# Editing a minibinder against a Bacteroidota mannosaminyltransferase

A threonine at the end of a target helix sat where separate parts of the starting binder met: a loop hydrogen-bonded to its backbone, while a helix leaned against it. The target was N-acetylglucosaminyldiphosphoundecaprenol N-acetyl-beta-D-mannosaminyltransferase from Bacteroidota, and the binder was an 81-residue miniprotein.

Target sequence: MKYFKINFEFDHHKFEEIVILTSLTAKGYCCFIDSNILIEAHKKRNNALLEILNGSTVNSCDGSYIAKLASIFYNKKLKAYNGPQFFNKFAYHPGNHCIVGNTVSVYQKIKDKVEKQSTASQLHYIPVPYLEADQFNYEEIARQINSIKPELIWVSLGAPKQEIFMSKLLPYLNKGMMLGVGAALNYFSGDIKDIPKWVTKFNLIWLYRILTEPKKQLKRVGKIIKHYPRIILLEKSEV

Starting binder: MKVILVDDDEDVQERFVYFLDFYLRFFDPSDTSSHIPSDLRSSMARVRDAYLANPDSAENRRQLRKLLKRFQRRLAEYVND

In silico complex, binder last:
């Protein structure tokens, strides 16, 4: 079903199975779509990003506000499944993993953490230069990835660049599931600190975020107020 | 939305057996949140055990390819719904 013109899969178990089956038997890509990506995909004259998102094998909702809005609009109980949550579970999944982009330091921290707990997951690093999406040598990058024969390909270039990258890389891949996870790798490595457990325990995440990153939270809310009304109107008018 | 199925070669088959072994151990059969039908789970265990006991058996390799094709059909049904 499409929500806000995007093929979201809100059933977390079905989402996980699609990712796993694609990683073993097919090739494709998966997007974790937050508010920023949703807003960008709905800008006038930017149908290209929307087509990239709907050209994926499956999309996850990576935004609690998107999930809440969809739940209210369609009278459903829908939950986000964010990139950090998914990576925490599936970094240990068996097979060959590629980490594409980010930094070698973050990669090495992830490799050390995963190999300490699992012998089934083998991690490999594919560095990519800092370029625009139309400047990459996709054939050469795919050749490096294909030599590894990966099941899971974790792409960390930042949105929307990573979604464009996955779409352009796909024709050159032989096998595997690409996942646009961005900063999820940095949370797993510890380079970005998680919210303290006592904050979560006492249900104070909202207050913690206001006190520790007030400028970021105001900017986030401002974008939502500015852009979501048009997205809602387009969804209501959809024939 | 789109999935592009791959050909089954020996490398894919070996990784698929490794996946069956890990999946059956990692996802407890008592976990009712699993979406894998019980008949498919039984086939995974049987095909894994037979292949691991004798990977040179043509019959065991045939059953493994048949199971792999079943997984590809299941994926296509999920994505094209």
């Amino acid at each position: 079903m499409k929500y806000f013109k995007i093929n979201f899969e809100f059933d977390h178990h079905k989402f996980e199975e699609i990712v796993i089956l694609t990683s073993l038997t097919a090739k494709g890509y998966c997007c974790f779509i937050d508010s920023n990506i949703l807003i960008e995909a709905h800008k006038k004259r930017n149908n290209a990003l929307l087509e990239i998102l709907n050209g994926s094998t499956v999309n996850s909702c990576d935004g609690s506000y998107i999930a809440k809005l969809a739940s209210i609009f369609y009278n459903k109980k829908l939950k986000a499944y964010n990139g950090p949550q998914f990576f925490n579970k599936f970094a240990y999944h068996p097979g060959n993993h590629c980490i594409v982009g980010n930094t070698v330091s973050v990669y090495q921290k992830i490799k050390d953490k995963v190999e300490k707990q699992s012998t089934a997951s083998q991690l490999h690093y594919i560095p990519v230069p800092y370029l625009e999406a139309d400047q990459f040598n996709y054939e050469e990058i795919a050749r490096q990835i294909n030599s590894i024969k990966p099941e899971l390909i974790w792409v960390s270039l930042g949105a929307p660049k990573q979604e464009i990258f996955m779409s352009k890389l796909l024709p050159y891949l032989n096998k595997g599931m690409m996942l646009g996870v961005g900063a999820a790798l940095n949370y797993f490595s510890g380079d970005i600190k998680d919210i303290p457990k006592w904050v979560t325990k006492f249900n104070l995440i909202w207050l913690y975020r206001i006190l520790t990153e007030p400028k970021k939270q105001l900017k986030r809310v401002g974008k939502i107020i500015k852009h979501y009304p048009r997205i809602i109107l387009l969804e209501k008018s959809e024939v | 939305m789109k999935v592009i199925l791959v050909d089954d070669d020996e490398d894919v088959q070996e990784r698929f057996v490794y996946f069956l072994d890990f999946y059956l151990r990692f996802f407890d059969p008592s976990d009712t949140s699993s979406h894998i039908p019980s008949d498919l789970r039984s086939s995974m265990a049987r095909v894994r055990d037979a292949y691991l006991a004798n990977p040179d058996s043509a019959e065991n390799r045939r059953q493994l390819r048949k199971l792999l094709k079943r997984f590809q059909r299941r994926l296509a049904e999920y994505v094209n719904d």

All structures and effects on binding described here were computed, and none was measured. The binder's N-terminal loop ran past target T25, K27 and S56, helix 1 reached from target E151 toward P94, and helix 3 lay along the target helix bearing K14 through T25. Each mutant was made from, and compared with, the best design so far, called the working design.

## 1. I4V

Binder I4, in the N-terminal loop, rested against target K27 and shared a backbone hydrogen bond with it. Shortening it to valine left the predicted stability of the complex about the same. V4 kept both interactions, probably because a similar branched side chain disturbs the backbone little. The working design retained isoleucine.

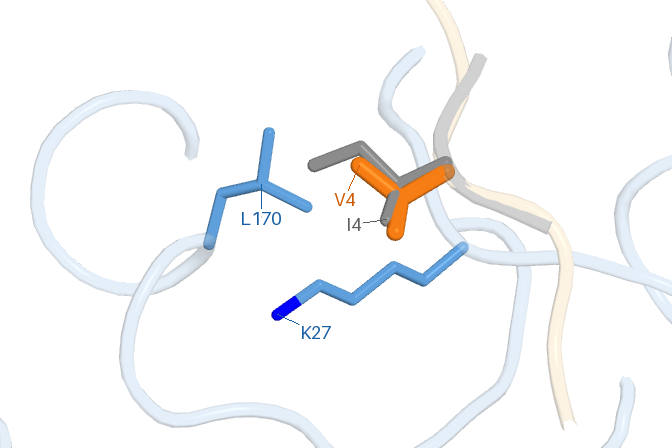
I4V is shown near target K27 and L170, with the old side chain gray, the new one orange and target residues blue. In every panel, a dashed line is a polar contact in that particular model; the discussion ignores those that don't recur across predictions.

## 2. R15V, F19Y, Q72E

In helix 1, R15 formed a salt bridge with target E151, and F19 lay against target I20, L24 and H93. In helix 3, Q72 hydrogen-bonded to the target T25 backbone. Together these edits were predicted to destabilize the complex and were dropped. The mutant could not be placed reliably. Losing a charge pair, adding a hydroxyl near hydrophobic residues or losing an amide donor could each have contributed.

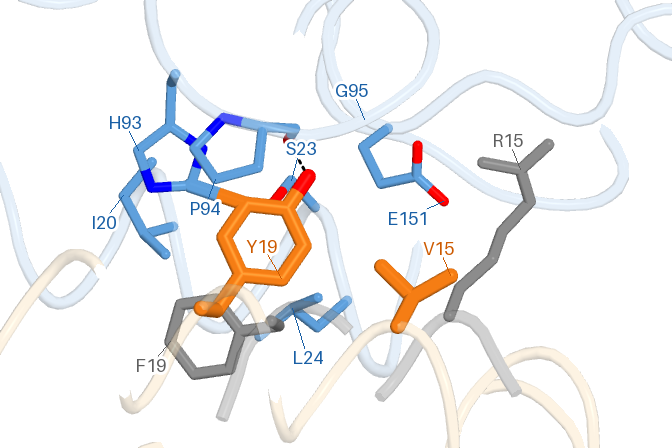
F19Y and R15V are shown with target residues including I20, L24, H93 and E151.

## 3. F27Y

Binder F27, in a loop, had no consistent contact with the target. Adding a hydroxyl to its ring was predicted to stabilize the complex greatly, and Y27 entered the working design. The tyrosine also stayed clear of the target. Elsewhere, binder I4 reached target L170 and binder R15 reached target K149 and K175, while F19 left target H93. The effect may have been indirect; the contacts do not explain its size.

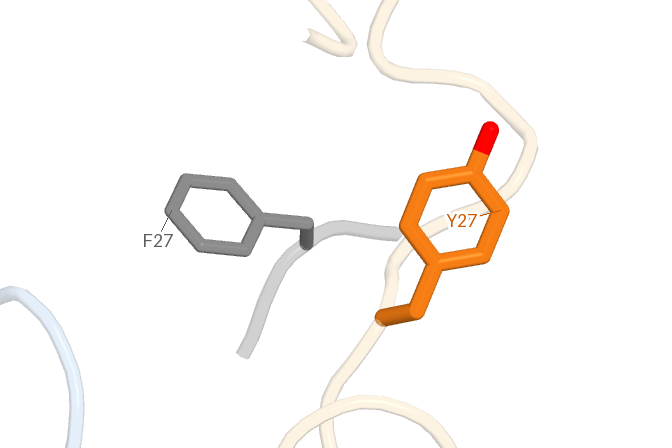
F27Y is shown with the old binder laid onto the new pose and no target residue close enough to draw.

## 4. Y23H, Y78L

Y23 in helix 1 made no lasting target contact. Y78 in helix 3 covered target K14, E17, I18 and L21 and hydrogen-bonded to E17. The pair was predicted to stabilize the complex, and both edits were carried forward.

L78 still lay against target K14, E17 and I18, now with a backbone hydrogen bond to K14. H23 remained off the interface, while binder H35 gained target E16 and E17. Leucine plausibly suited I18 and the nonpolar stems of the charged residues, though neither edit was tested alone.

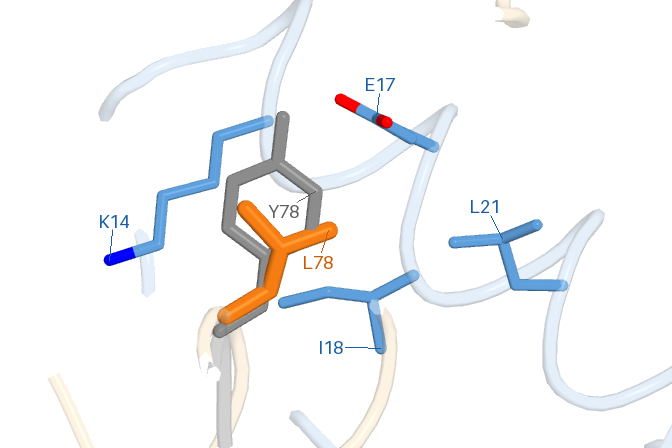
Y78L is shown beside target K14, E17, I18 and L21.

## 5. I4H, D9E, L68H

Binder I4 now touched target K27 and L170, loop residue D9 had no regular partner, and L68 in helix 3 grazed target T25. A large predicted destabilization followed, and the edits were discarded. H4 preserved the isoleucine's contacts, H68 settled against T25, and E9 found no partner. Binder R15 came near the like charge of target K175, and Y18 lost its hydrogen bond to target A120. Histidine may suit L170 poorly, but no single cause was isolated.

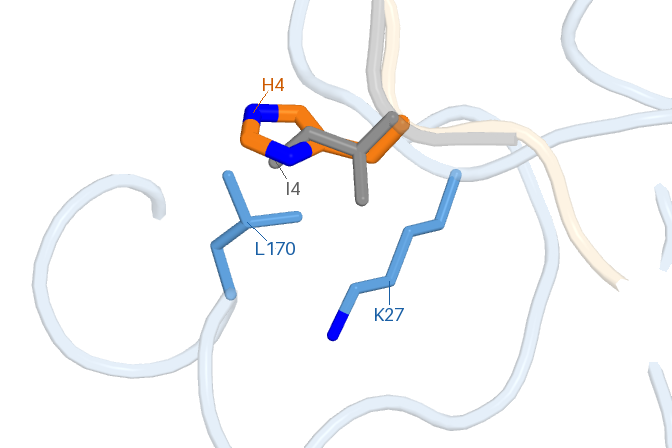
I4H is shown next to target K27 and L170.

## 6. F71L

The ring of F71, in helix 3, rested on target L21. Leucine here was predicted to destabilize the complex severely, so phenylalanine stayed. L71 still touched L21 and added target T25, but the binder's first two residues lost their backbone hydrogen bonds to target N54 and S56. The larger ring may have braced the binder so that distant parts could engage together.

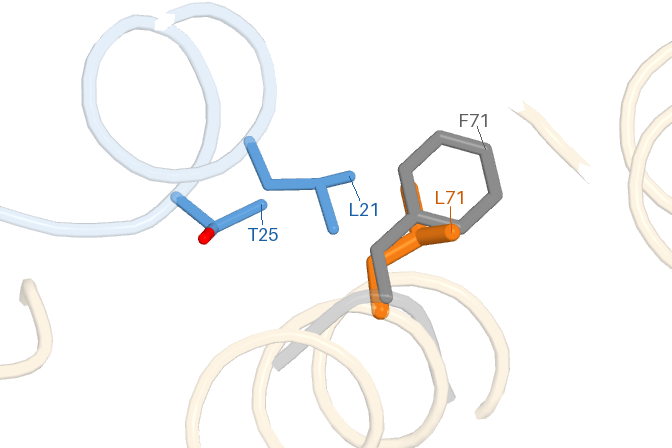
F71L is shown with target L21 and T25.

## 7. D11Q, L78D

D11 in helix 1 formed a salt bridge with target K149, and binder L78 lay over target K14, E17 and I18. The mutant was predicted to be much less stable in complex and was set aside. The binder shifted, and Q11 only brushed target N96. D78 paired with K14 but gave up E17 and I18. That new salt bridge apparently could not repay the loss of the old one and of nonpolar contact.

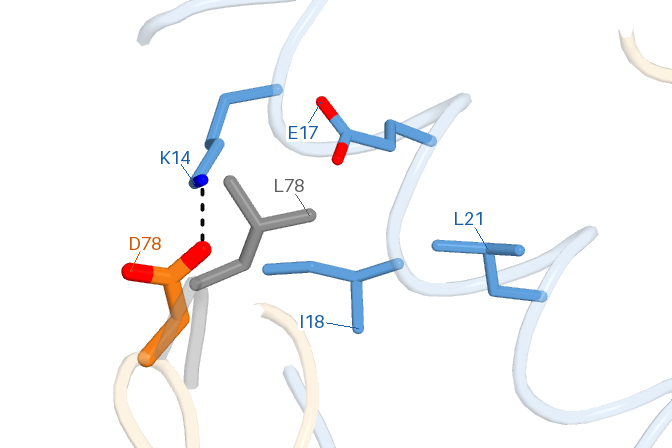
L78D is shown among target K14, E17, I18 and L21.

## 8. Y18R, P37A, L75F

Y18 in helix 1 touched target G95 and hydrogen-bonded to the target A120 backbone. Loop residue P37 had no persistent contact, while L75 in helix 3 nestled among target I18, L21 and T22. The prediction was a strongly destabilized complex, and none of the edits was kept. No dependable binding arrangement emerged. Crowding at position 75 was one possible cause, and losing the tyrosine another.

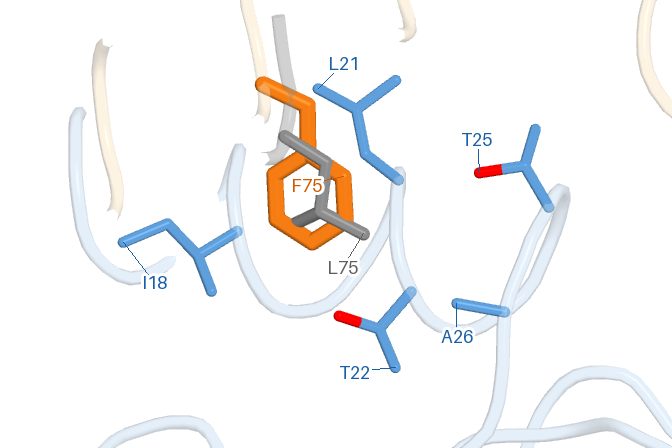
L75F is shown with target I18, L21, T22, T25 and A26.

## 9. K2Q, F22W, F26L

Binder K2 hydrogen-bonded to target S56 and T57 through backbone interactions. In helix 1, F22 lay against target P94 and A120, whereas F26 had no stable contact. These edits were predicted to stabilize the complex, and all joined the working design.

Q2 and W22 kept their predecessors' partners, L26 reached P94, and binder F19 met target I20. Proline rings pack well with aromatic and aliphatic groups, so fuller coverage of P94 was a plausible reason, although the credit belongs to the set.

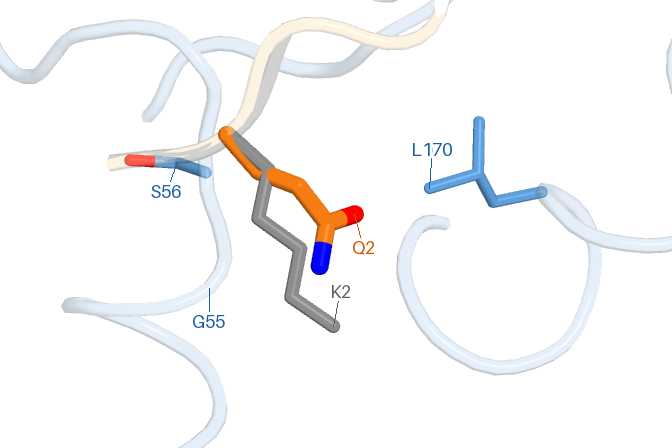
K2Q is shown near target G55, S56 and L170.

## 10. L5V, D11E, R15Q

Binder L5 skimmed target T25 and A26. D11 paired with target K149, while R15 paired with target E151 and also touched K175. Changing all three was predicted to destabilize the complex sharply, and the mutant was abandoned. V5 remained peripheral and E11 kept the salt bridge, but Q15 made only glancing contacts. Binder V12 and Y18 also lost target contacts. Removing the charge opposite E151 seemed the likeliest cause.

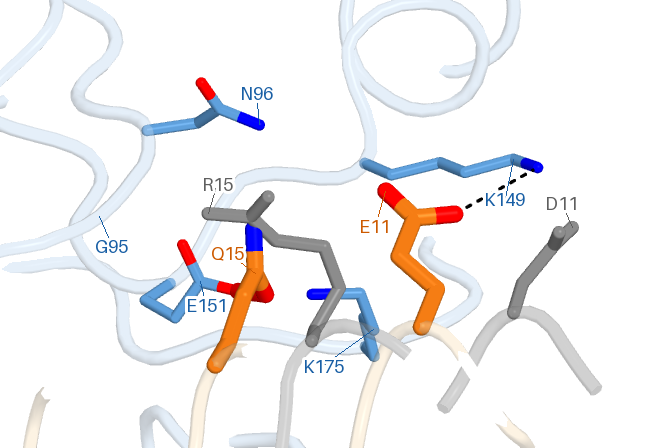
R15Q and D11E are shown with target G95, N96, K149, E151 and K175.

## 11. F71L, R74A

Binder F71 and R74 both lay against target L21, and R74 also formed a salt bridge with target E17. Predicted stability fell steeply, so the working design stood. L71 retained L21, but A74 no longer reached the target, and binder I4, V12 and R15 lost packing elsewhere. Since F71L had been costly alone, the damage could not be assigned to the missing salt bridge.

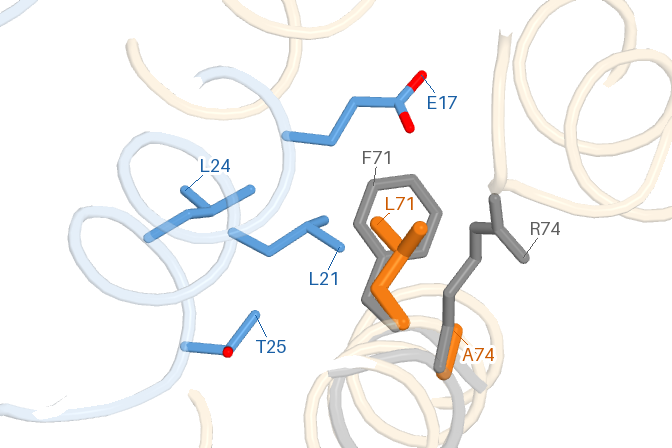
F71L and R74A are shown beside target E17, L21, L24 and T25.

## 12. L75F

Binder L75, set among target I18, L21 and T22, was this time changed alone. Phenylalanine was predicted to destabilize the complex greatly and was rejected. As with mutant 8, the binder's placement was uncertain. The rigid ring was probably too bulky for this spot, and it may have been enough to account for the earlier result.

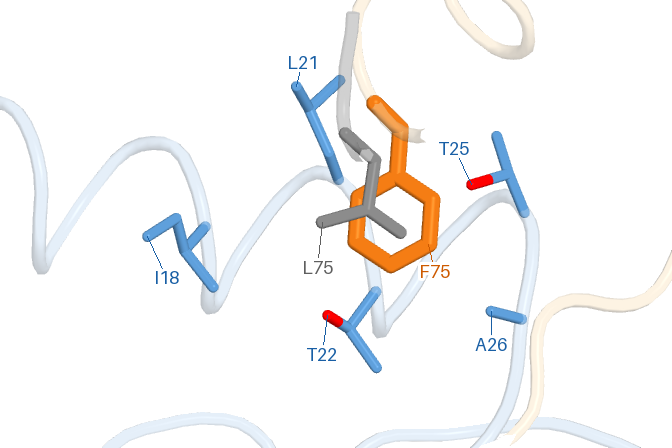
The lone L75F edit is shown against target I18, L21, T22, T25 and A26.

## 13. M1G, S33E, D81S

All three positions lay in binder loops. M1 touched target N7 and T57 and shared a backbone hydrogen bond with N54, S33 grazed target H13, and D81 paired with target K14. The combination was predicted to stabilize the complex and became the working design.

G1 made only faint contacts, E33 formed a salt bridge with target K89, and S81 hydrogen-bonded to K14. The new charge pair may have outweighed the losses at the termini, but it was not tested separately.

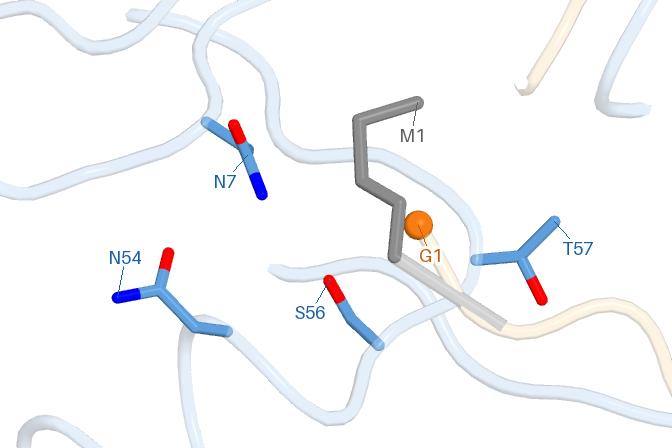
M1G is shown near target N7, N54, S56 and T57.

## 14. S38V, L68H

S38 in helix 2 had no enduring target contact, and binder L68 rested on target T25. Predicted stability was essentially unchanged, and the edits were not adopted. V38 stayed off the interface, while H68 kept T25 and hydrogen-bonded to the target L24 backbone. Losses elsewhere, including binder E33's salt bridge, may have offset that gain. This tolerance suggested that L68H was not the main problem in mutant 5.

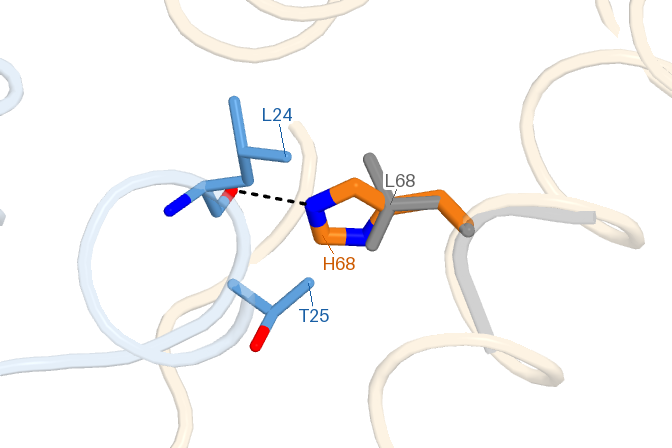
L68H is shown next to target L24 and T25.

## 15. V12M, Y18A, W22F

Along helix 1, V12 touched target K175, Y18 spanned target P94, G95 and A120, and W22 covered P94 and A120. These edits were predicted to destabilize the complex markedly and went no further. M12 added target T25, but A18 scarcely reached P94, and F22 traded A120 for target H93. Binder L26 also left P94. Thinning the cover over this target loop, with the loss of tyrosine's hydrogen bond, probably mattered most.

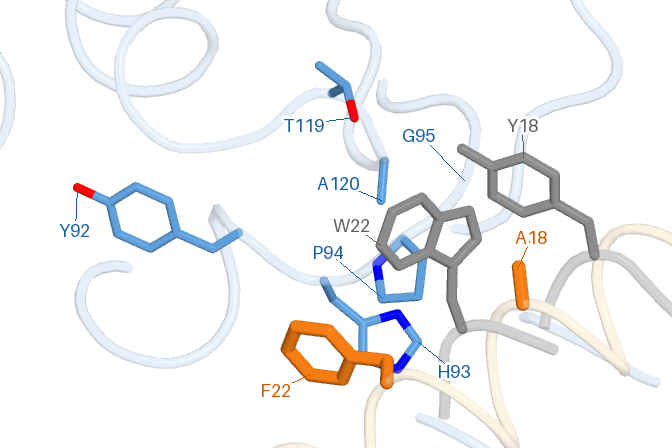
W22F and Y18A are shown with target residues including H93, P94, G95 and A120.

## 16. L5W, L68Q, L75E

Binder L5 lightly met target T25 and A26, L68 leaned on T25, and L75 sat among target I18, L21 and T22. The complex was predicted to be heavily destabilized, and the leucines were retained. W5 lost contact, Q68 only grazed T25, and E75 hydrogen-bonded to T22 but left I18. The binder shifted, with Q2 replacing I4 as the backbone partner of target K27. A charge in the largely nonpolar site at 75 was a likely contributor.

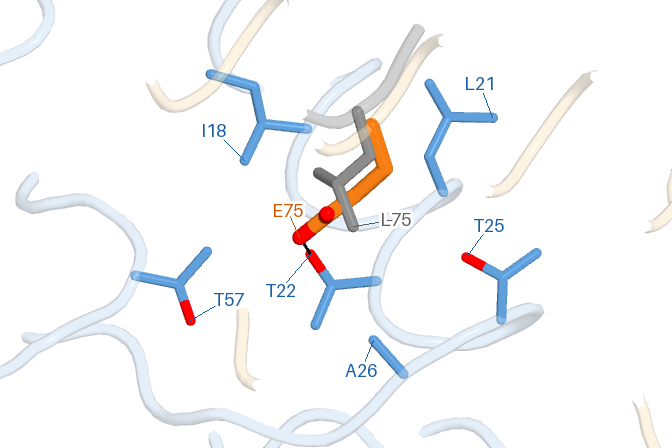
L75E is shown with target residues including I18, L21, T22 and T57.

## 17. Q72R, L75I

Binder Q72 hydrogen-bonded to the target T25 backbone, one helical turn from L75 and its target partners I18, L21 and T22. This pair brought a large predicted destabilization and was not kept. R72 still hydrogen-bonded to T25, but I75 touched only L21. Isoleucine branches closer to the backbone than leucine, so shape may have mattered even at equal size, though the arginine could share responsibility.

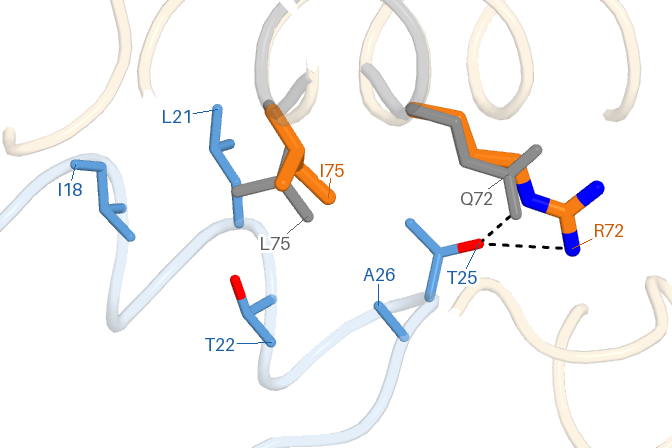
L75I and Q72R are shown with target I18, L21, T22, T25 and A26.

## 18. I4Q, Q72W, L75T

Binder I4 contacted target K27 and L170, Q72 bonded to the target T25 backbone, and L75 bridged target I18, L21 and T22. Replacing them was predicted to destabilize the complex substantially, leaving the working design unchanged. Q4 lost L170, and W72 touched T25 without the hydrogen bond. T75 bonded to T25 but lost I18 and T22. The added polar contact apparently did not compensate for the lost packing.

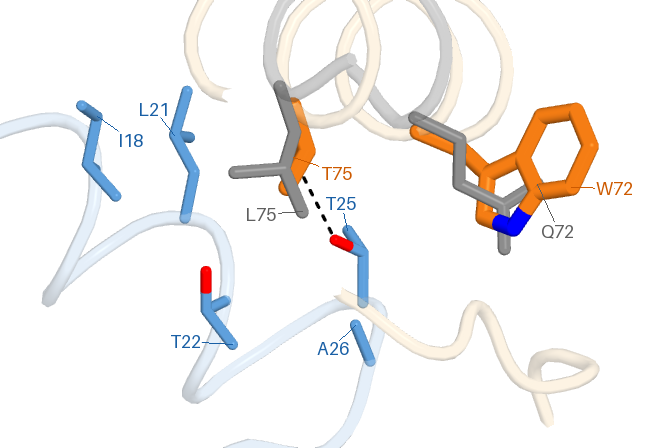
L75T and Q72W are shown beside target I18, L21, T22, T25 and A26.

## The overall best design

Mutant 13 was the best design, carrying M1G, K2Q, F22W, Y23H, F26L, F27Y, S33E, Y78L and D81S. It was predicted to form a far more stable complex than the starting binder, with a confidently modelled interface.

Final binder: GQVILVDDDEDVQERFVYFLDWHLRLYDPSDTESHIPSDLRSSMARVRDAYLANPDSAENRRQLRKLLKRFQRRLAELVNS

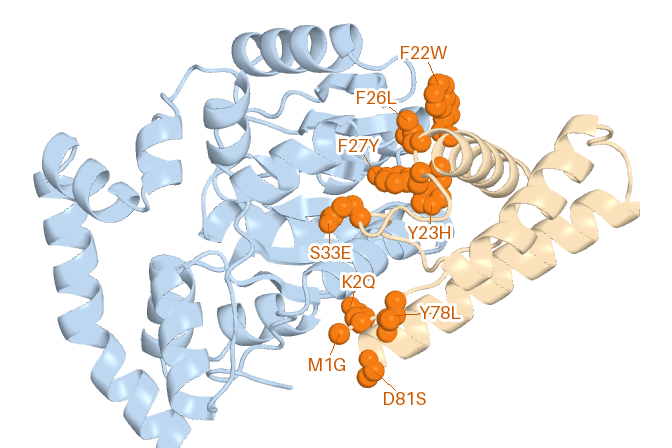
The whole final complex is shown with the target pale blue, the binder pale orange and side chains that differ from the start as orange spheres.

## What this target wants from a binder

Against target I18, L21 and T22, the predictions favored leucine at binder 75, supported by phenylalanine at 71 and a hydrophobic residue such as leucine at 78. Positions 71 and 75 had the clearest evidence, from single edits. Around target P94 and A120, they favored broad coverage by binder Y18, W22 and L26.

The best design also held backbone hydrogen bonds from binder positions 2, 4 and 6 to target S56, K27 and T25, with a branched nonpolar side chain at 4 and Q72 bonding to T25. Its charges were complementary: binder D11, R15, E33 and R74 faced target K149, E151, K89 and E17, respectively, though none was tested alone. Tyrosine was favored at binder 27 without touching the target.

The predictions argued against an aromatic ring at binder 75 or leucine at 71. More tentatively, they disfavored polar or beta-branched residues at 75, an acid at 78, neutralizing 11 or 15, and trimming the aromatics over target P94.